Interviewer: How does a nanobody grip a site that mixes oily side chains, charged groups and exposed backbone? The target is an NAD(P)-binding domain-containing protein from Bacteroidota.

Target sequence: MNITIFGGTGPAGLLVIEKALADGHRVVTYVRPSTSISIENSKLVIIRGELSDAGRIEEAVIGADAVISLIGPKKKSKQLDISIGYMNIIAAMKKTGTKRLITAVSSSYSDPNDSFQFMVSFGVVMLKVLAPGILKDIVTFGDLIRNSGLDWTMARVPMLKTKPAQGNIHIGYAGDGKFSFFELSRADLANFLLAQLDTNDYLYKAPAISK

Starting nanobody: QVQLQESGGGLVAAGGSLRLSCAASGNLDIRHVVGWYRQAPGKERELVASIFYDGVANYADSVKGRFTISRDNAKNTVYLAMASLKPEDTAVYYCAAKDALDLLLGSIGSEPYEYWGQGTQVTVSS

Predicted complex (target, then binder):
């Protein structure tokens, strides 16, 4: 498949690119102009631009069968930076006719199927105290994806760890008695995101995934 | 800037108890998550337990039910109470402080702010 990847230079994103290339996909990755990326592969195309650059994002999305996005706010993110990125990604996808959108989003973004879980609520309160603008961005772009009209899936993630894939991840919702706020390996996340290319099981769903 | 100093290590018989202390020279506040890590000879350093400013804690599966992390914010000190010690708990134990926002964002795993202590040896005899 032709896959366009946003947020590919973070640790989880690099694993998604490497796995996608190993599976024989052609990959376009969109990266900030200042970001280094050392992956060399004849099936990898690198496009450089900002999340605010709608034209460059459209160029990255043209010809894609699916878009995988791991973009998320950082401590220094400006207000709504990621939401602007998703607005541009969604607009490009609609214009080019690409429908499949697979994303990773913080578990601080709520879903109607969630039940109460203390640690999830604690994380939301901590974000509201420490970085209310970041929490607002997360809710905004989560709603943009949900209301996009695209064939979307949102993997809602706990705290991530860099470790080998462990398999047998839990896929559910906050408060289901099995979702863990504290751990998902980045390799298991990458495997889950790529698996969504071949299934509609989580189409229009935002499962919470963990170990 | 925060500097961390561990104490309370030593030699203990299997089934025994120890209490480690991690004293901070700077203010630990809501932005700091403090953790205990351990490194056995020939092994990689691993997380044992971590604690947020308000006392919310996380534990490695290997120590759940035996170890308790606690935090005294007035004293700028974090404790690890270790009970029912086993020979496999033998390691150098390190205290570290990490940025809570970087952990909560769950994202990029880029380098959070980290302050490390020098370590304290715990040896559990069989």
């Amino acid at each position: 498949m032709n896959i366009t990847i946003f947020g590919g230079t973070g640790p989880a994103g690099l694993l998604v690119i490497e796995k996608a290339l190993a599976d024989g996909h052609r990959v376009v990755t969109y990266v900030r102009p200042s970001t280094s990326i050392s992956i060399e592969n004849s099936k990898l195309v690198i496009i450089r631009g900002e999340l605010s650059d709608a034209g460059r994002i459209e160029e990255a999305v043209i010809g894609a069968d699916a878009v995988i996005s791991l973009i998320g706010p950082k401590k220094k993110s400006k207000q709504l930076d990621i939401s602007i990125g998703y607005m541009n990604i969604i607009a490009a996808m609609k214009k080019t006719g690409t429908k499949r959108l697979i994303t990773a989003v913080s578990s601080s973004y709520s879903d109607p199927n969630d039940s109460f879980q203390f640690m999830v609520s604690f994380g939301v309160v901590m974000l509201k105290v420490l970085a209310p603008g970041i929490l607002k961005d997360i809710v905004t772009f989560g709603d943009l994806i949900r209301n996009s009209g695209l064939d979307w899936t949102m993997a809602r993630v706990p705290m991530l760890k860099t470790k080998p894939a462990q398999g047998n991840i839990h896929i559910g919702y906050a408060g289901d008695g099995k979702f863990s706020f504290f751990e998902l390996s980045r390799a298991d996340l990458a495997n889950f995101l790529l698996a969504q290319l071949d299934t509609n099981d989580y189409l229009y769903k935002a499962p919470a995934i963990s170990k | 800037q925060v500097q961390l100093q561990e104490s309370g290590g030593g030699l203990v018989a299997a089934g025994g108890s120890l209490r480690l202390s991690c004293a901070a020279s700077g203010n630990l506040d809501i932005r700091h998550v403090v953790g205990w890590y351990r490194q056995a000879p020939g092994k990689e350093r691993e997380l044992v337990a971590s604690i947020f400013y308000d006392g919310v804690a996380n534990y490695a599966d290997s120590v759940k039910g035996r170890f308790t992390i606690s935090r005294d914010n007035a004293k700028n000190t974090v404790y690890l109470a270790m009970a029912s010690l086993k020979p496999e708990d033998t390691a150098v134990y390190y205290c570290a402080a990490k940025d809570a926002l970087d952990l909560l964002l769950g994202s990029i795993g880029s380098e959070p702010y980290e302050y490390w202590g020098q370590g304290t040896q715990v040896t559990v005899s069989s």

Designer: It has to cover the oily patches while finding partners for the polar groups it buries. All structures and effects on binding here are computed by a model, not measured. Numbering runs sequentially along each chain, not by an antibody scheme, and every swap is in the nanobody.

Interviewer: The first trial pairs Phe52 to Val in CDR2 with Gly106 to Val in CDR3. What happens?

Designer: It underperforms the start in silico. Originally, Phe52 rests against target Phe122, and Gly106 grazes target Pro158, Met159 and Leu160. The variant has no reliable predicted placement, so its contacts are unknown, and neither swap can be singled out.

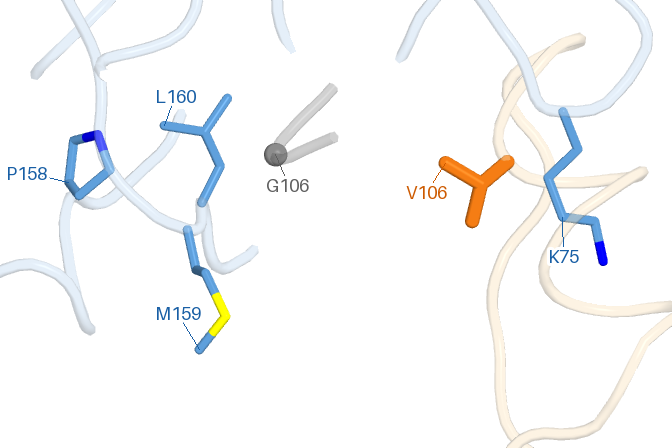
Gly106 to Val, overlaid on the earlier pose, with the old residue gray, the new one orange and target Lys75, Pro158, Met159 and Leu160 blue. Here and below, any dashes link polar atoms that lie close in one sampled model; the text counts only contacts that most of the models share.

Interviewer: What about Tyr113 to Glu, in CDR3?

Designer: That is expected to help greatly, and it gives us a new working design. Tyrosine only brushes target Lys75, whereas glutamate forms a salt bridge with it, joining the nanobody's Asp99 and Asp102. Charge pairing is the likely reason. Gly106 also gains a backbone-to-backbone hydrogen bond with target Leu160.

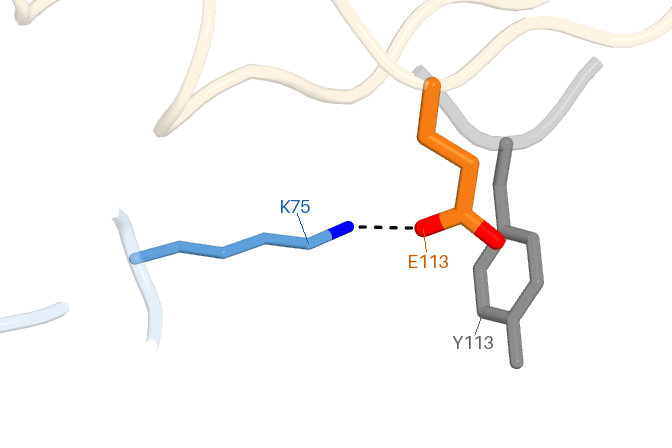
Tyr113 to Glu beside target Lys75.

Interviewer: And Gly109 to Phe, in the same loop?

Designer: The prediction hardly moves, so the working design stands. Glycine skims target Gly10, Pro11 and Lys74, while the ring lies along target Leu70 through Pro73. Losses elsewhere may offset that: Leu105 leaves target Pro73 and Lys74, and Glu111 loses a hydrogen bond to target Thr162.

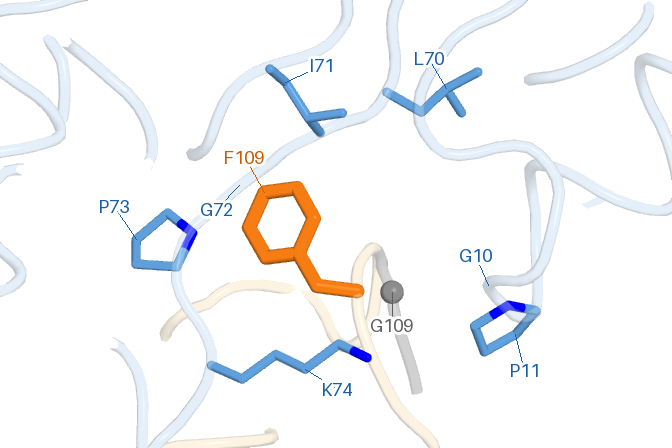
Gly109 to Phe with target Gly10, Pro11 and Leu70 through Lys74.

Interviewer: Suppose Gly109 to Phe comes with Lys98 to Val, also in CDR3?

Designer: Together they outperform the working design in silico, and both are kept. Lys98 has no consistent partner, but valine meets the oily side chain of target Met159. Phe109 covers target Ile71 and Gly72. In the framework, Glu44 gains a salt bridge to target Lys211 and Leu47 reaches target Phe182, though some packing is lost elsewhere. Since Phe109 alone is neutral, I infer that the gain comes from Val98 or the combination.

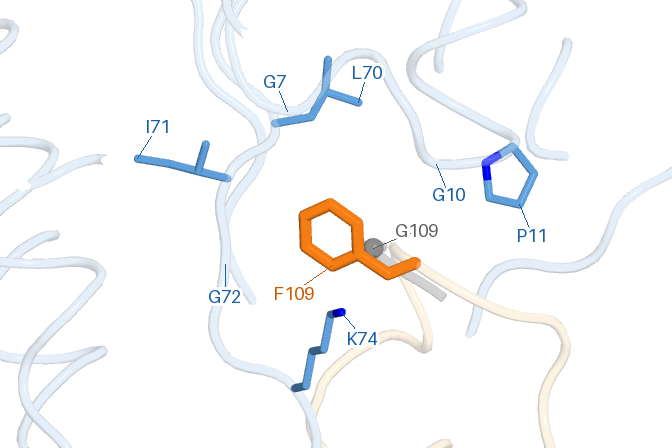
Gly109 to Phe near target Leu70, Ile71, Gly72 and Lys74.

Interviewer: How does Asn58 to Asp fare, in CDR2?

Designer: It is expected to help, and it joins the working design. Both side chains touch target Met119, so the local contact doesn't explain the gain. The benefit may be indirect: Val33 now meets target Phe182, Glu114 meets target Met159, and the Leu104 backbone hydrogen-bonds to target Ser108.

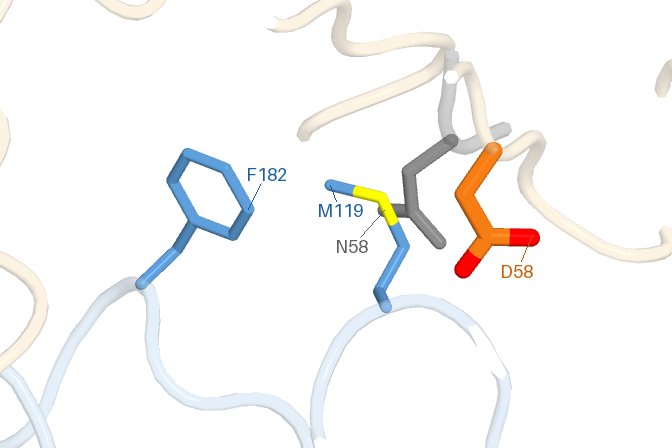
Asn58 to Asp with target Met119 and Phe182.

Interviewer: What does Gly106 to Pro do?

Designer: It underperforms badly in silico. Proline nestles against target Ser106, Val157, Pro158 and Leu160, but glycine's backbone hydrogen bond to that leucine disappears, as does the bond from Leu104 to target Ser108. Proline has no amide hydrogen and stiffens the chain, which probably costs more than its packing repays.

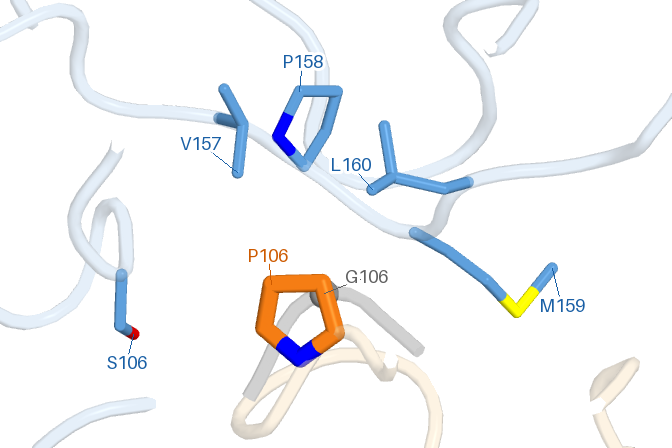
Gly106 to Pro among target Ser106 and Val157 through Leu160.

Interviewer: Take Leu105 to Phe with Glu111 to Asp, both in CDR3.

Designer: The pair is expected to hurt a great deal. Phe105 keeps leucine's contacts with target Lys75, Leu127 and Ile134, adding Pro73 and a backbone bond to target Ser106. The shorter Asp111 retains the salt bridge to target Arg186 and a hydrogen bond to target Thr162, but loses the bond to that threonine's backbone. Extra bulk or reduced reach could be responsible.

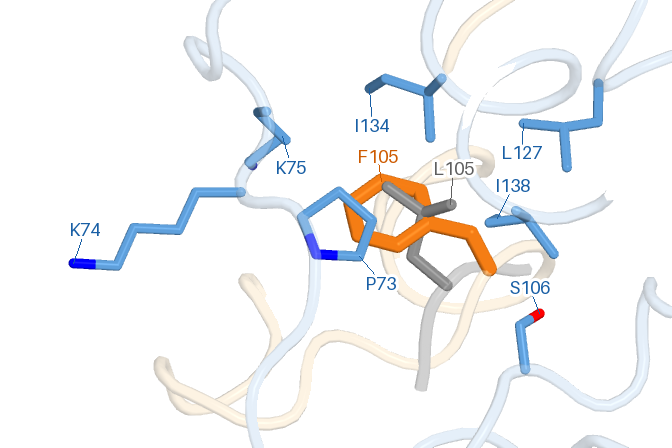
Leu105 to Phe with target Pro73, Lys75, Ser106, Leu127 and Ile134.

Interviewer: And Ser110 to Pro, in that stretch of CDR3?

Designer: In silico, it underperforms by a wide margin. Serine's backbone hydrogen-bonds to target Arg186, which proline scarcely reaches. Its rigid ring probably bends the loop away from the shape that bond needs.

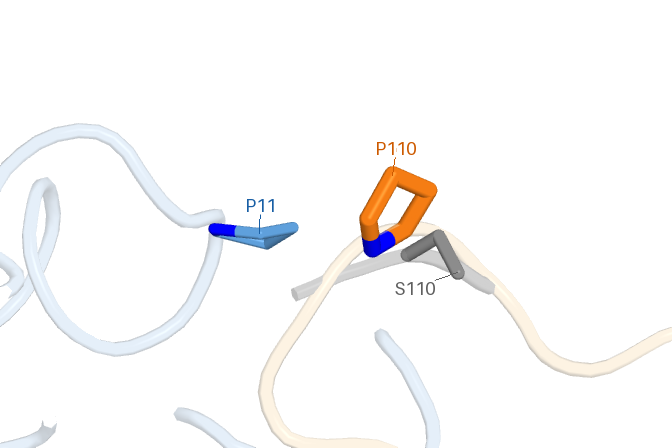
Ser110 to Pro near target Pro11.

Interviewer: What about Val33 to Ile in CDR1, plus Leu103 to Phe in CDR3?

Designer: Expect them to hurt considerably. Ile33 loses valine's hold on target Phe182, while Phe103 touches the same target residues as leucine: Met159, Phe181 and Phe182. Hydrogen bonds from Leu104 to target Ser108 and from Ser107 to target Leu160 also vanish. Crowding is plausible, though either swap could cause it.

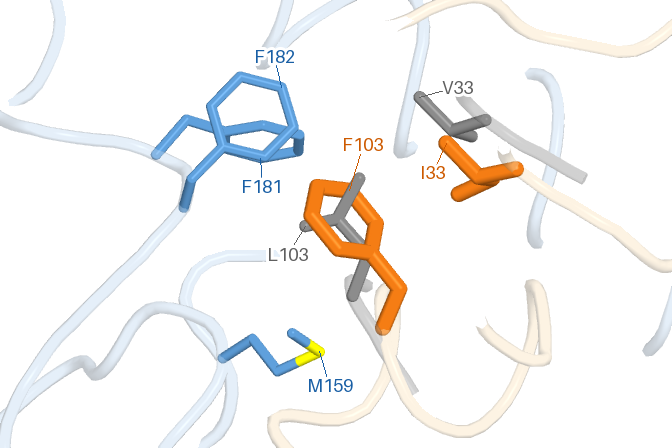
Leu103 to Phe and Val33 to Ile with target Met159, Phe181 and Phe182.

Interviewer: How about Phe52 to Met?

Designer: This swap underperforms the working design in silico. Phenylalanine sits against target Met119, Phe122 and Met126 on a helix. Methionine keeps those and adds target Gly123, but the nanobody's Ile30 and Arg31 lose contacts along that helix. A flat, rigid ring may fit this surface better than a flexible chain.

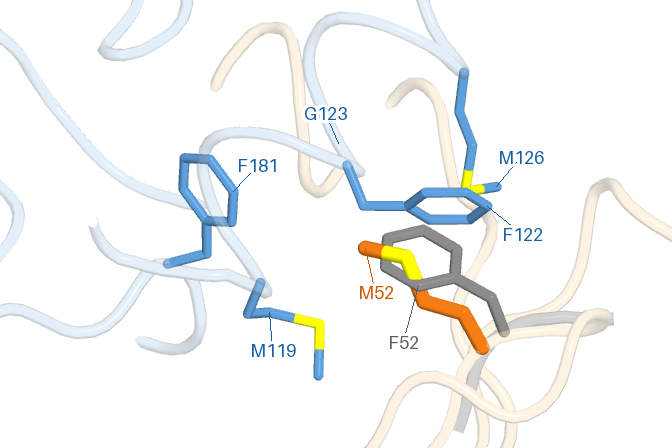
Phe52 to Met against target Met119, Phe122, Gly123 and Met126.

Interviewer: And Leu104 to Arg, in CDR3?

Designer: It is expected to hurt severely. Leucine tucks against target Gly123, Met126 and Leu127, with its backbone bonded to target Ser106 and Ser108. The model cannot place the variant with confidence, but a long, charged side chain presumably suits that oily spot poorly.

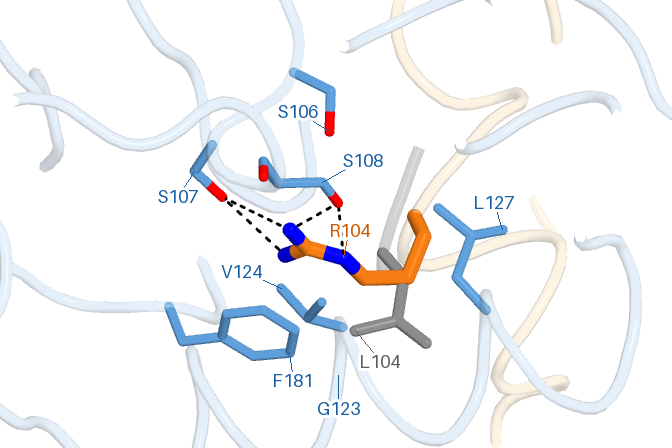
Leu104 to Arg with target Ser106, Ser108, Gly123 and Leu127.

Interviewer: What comes of Ser50 to Pro in CDR2, with Ile108 to Leu in CDR3?

Designer: They roughly tie with the working design in silico and are not kept. Pro50 retains serine's contact with target Phe182 and adds Met119. Leu108 gives up isoleucine's packing with target Leu70 and Val157, but still touches Leu160 and keeps its backbone bond to Arg186. Both swaps may be mild, or they may cancel.

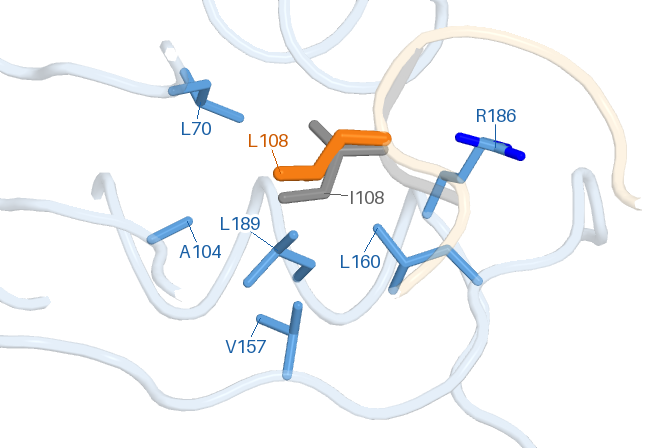
Ile108 to Leu with target Leu70, Val157, Leu160 and Arg186.

Interviewer: Now consider Ile30 to Thr in CDR1, with Asp58 to Ala.

Designer: That combination underperforms heavily in silico. Isoleucine leans on target Met126 and Leu130, which the smaller, more polar threonine only grazes. Ala58 still touches target Met119, but the Val33 contact and Leu104 hydrogen bond that arrived with Asp58 are gone. Either change could account for the drop.

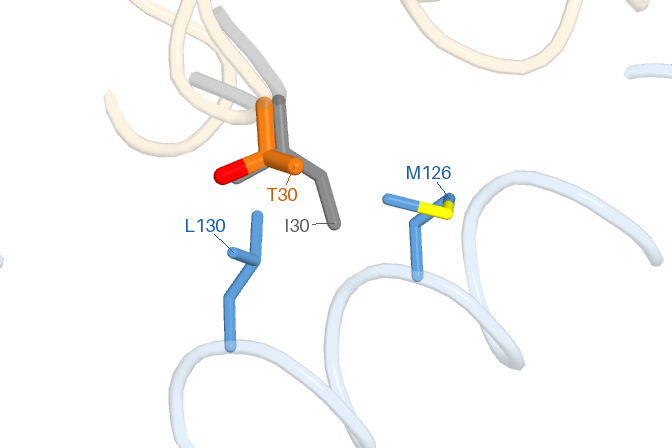
Ile30 to Thr beside target Met126 and Leu130.

Interviewer: What does Val33 to Phe do alone?

Designer: It is expected to hurt substantially. The ring keeps valine's contact with target Phe182 and reaches Met119, but Ser50 loses target Phe182 and Arg31 loses target Leu130. I infer that extra bulk here displaces its neighbors.

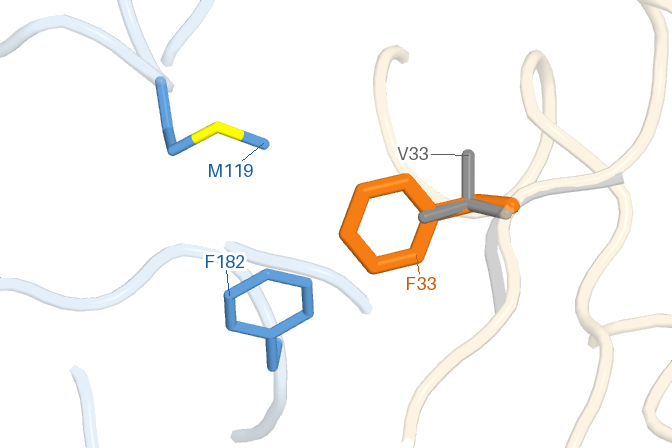
Val33 to Phe with target Met119 and Phe182.

Interviewer: And Val56 to Arg in CDR2, with Phe109 to Gly?

Designer: In silico, this trial underperforms. Arg56 touches target Phe118 and Phe122 just as valine does, but brings a charge to an oily patch. Gly109 gives up the ring's contacts with target Ile71, Gly72 and Lys74, merely skimming Gly10 and Pro11. The two effects cannot be separated.

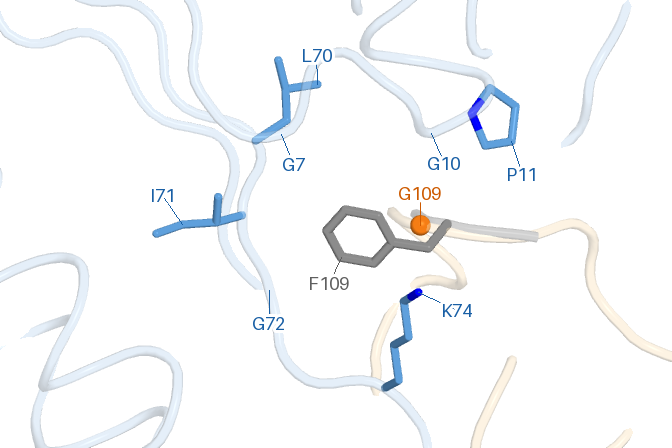
Phe109 to Gly with target Gly10, Pro11, Ile71, Gly72 and Lys74.

Interviewer: What about Phe109 to Glu?

Designer: It is expected to make little difference, so Phe109 stays. Glutamate keeps the contact with target Lys74 and trades packing on Ile71 and Gly72 for a hydrogen bond to the Gly72 backbone. This position seems to accept quite different chemistries.

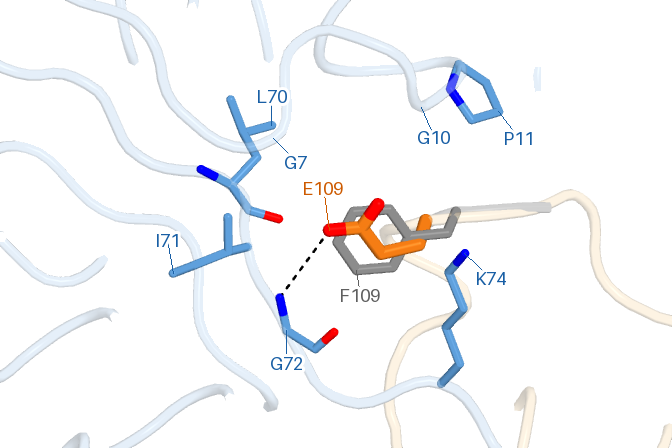
Phe109 to Glu near target Ile71, Gly72 and Lys74.

Interviewer: How do Phe52 to Asn and Asp54 to Ser fare, both in CDR2?

Designer: They underperform drastically in silico. In the working design both positions touch target Phe122, and Phe52 also covers Met119 and Met126. The variant has no dependable pose. Losing the ring would fit the other results at position 52, but Ser54 may contribute.

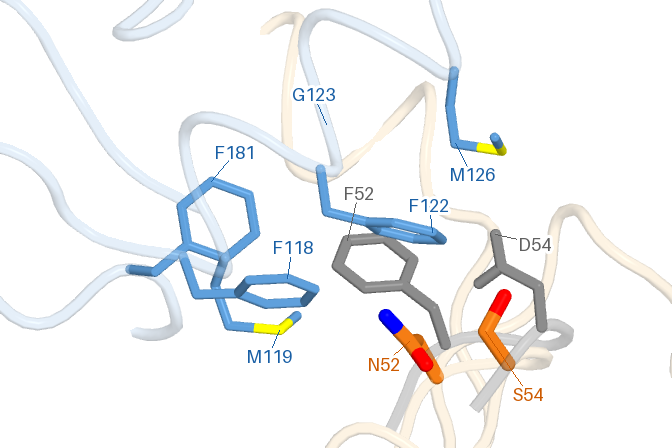
Phe52 to Asn and Asp54 to Ser with target Met119, Phe122 and Met126.

Interviewer: And Glu113 to Tyr, restoring the starting residue?

Designer: The reversal is expected to hurt greatly. The salt bridge to target Lys75 gives way to a glancing touch, Leu105 loses that lysine too, and Leu104 loses its bond to target Ser108. This supports the case for charge pairing here.

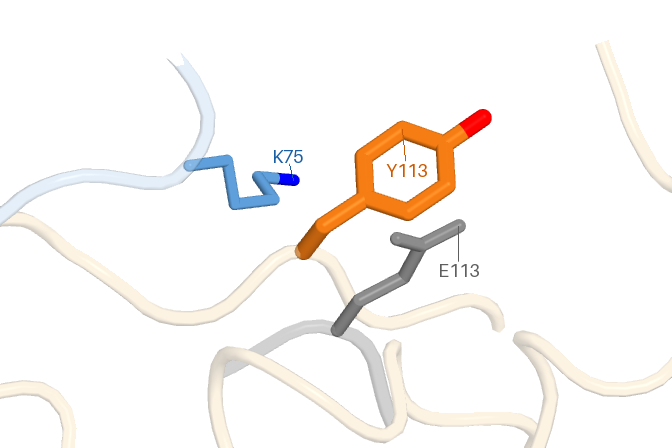
Glu113 to Tyr beside target Lys75.

Interviewer: Which design comes out best overall?

Designer: The one carrying Asn58 to Asp, Lys98 to Val, Gly109 to Phe and Tyr113 to Glu. It far outperforms the start in silico, with a confidently predicted interface.

Final nanobody: QVQLQESGGGLVAAGGSLRLSCAASGNLDIRHVVGWYRQAPGKERELVASIFYDGVADYADSVKGRFTISRDNAKNTVYLAMASLKPEDTAVYYCAAVDALDLLLGSIFSEPEEYWGQGTQVTVSS

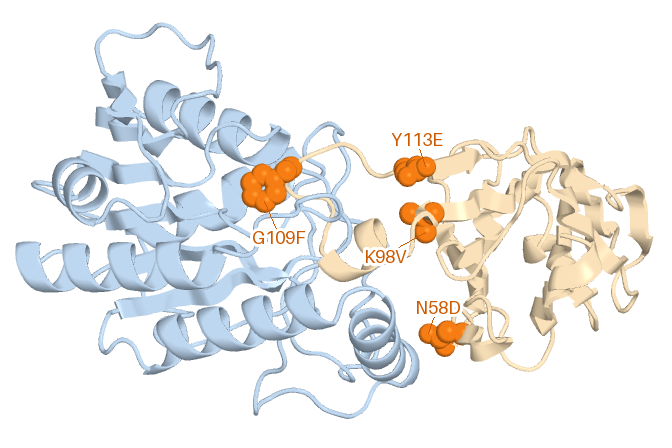
The final complex, with the target pale blue, the nanobody pale orange and side chains that differ from the start as orange spheres.

Interviewer: So what does this target want from a binder?

Designer: The predictions favor acidic side chains around target Lys75, most clearly Glu113, alongside Asp99 and Asp102. They favor hydrophobic cover for the target helix bearing Phe122 and Met126, with an aromatic ring at nanobody position 52 and leucine at 104. Compact Val33 suits target Phe182, and Val98 appears to suit target Met159. Asp58 is preferred to asparagine, for less obvious reasons.

They also favor keeping the CDR3 backbone able to hydrogen-bond with target Ser108, Leu160 and Arg186, while position 109 is comparatively forgiving. The changes to avoid are proline at 106 or 110, bulk at 33, arginine at 104, and loss of the ring at 52 or the acid at 113.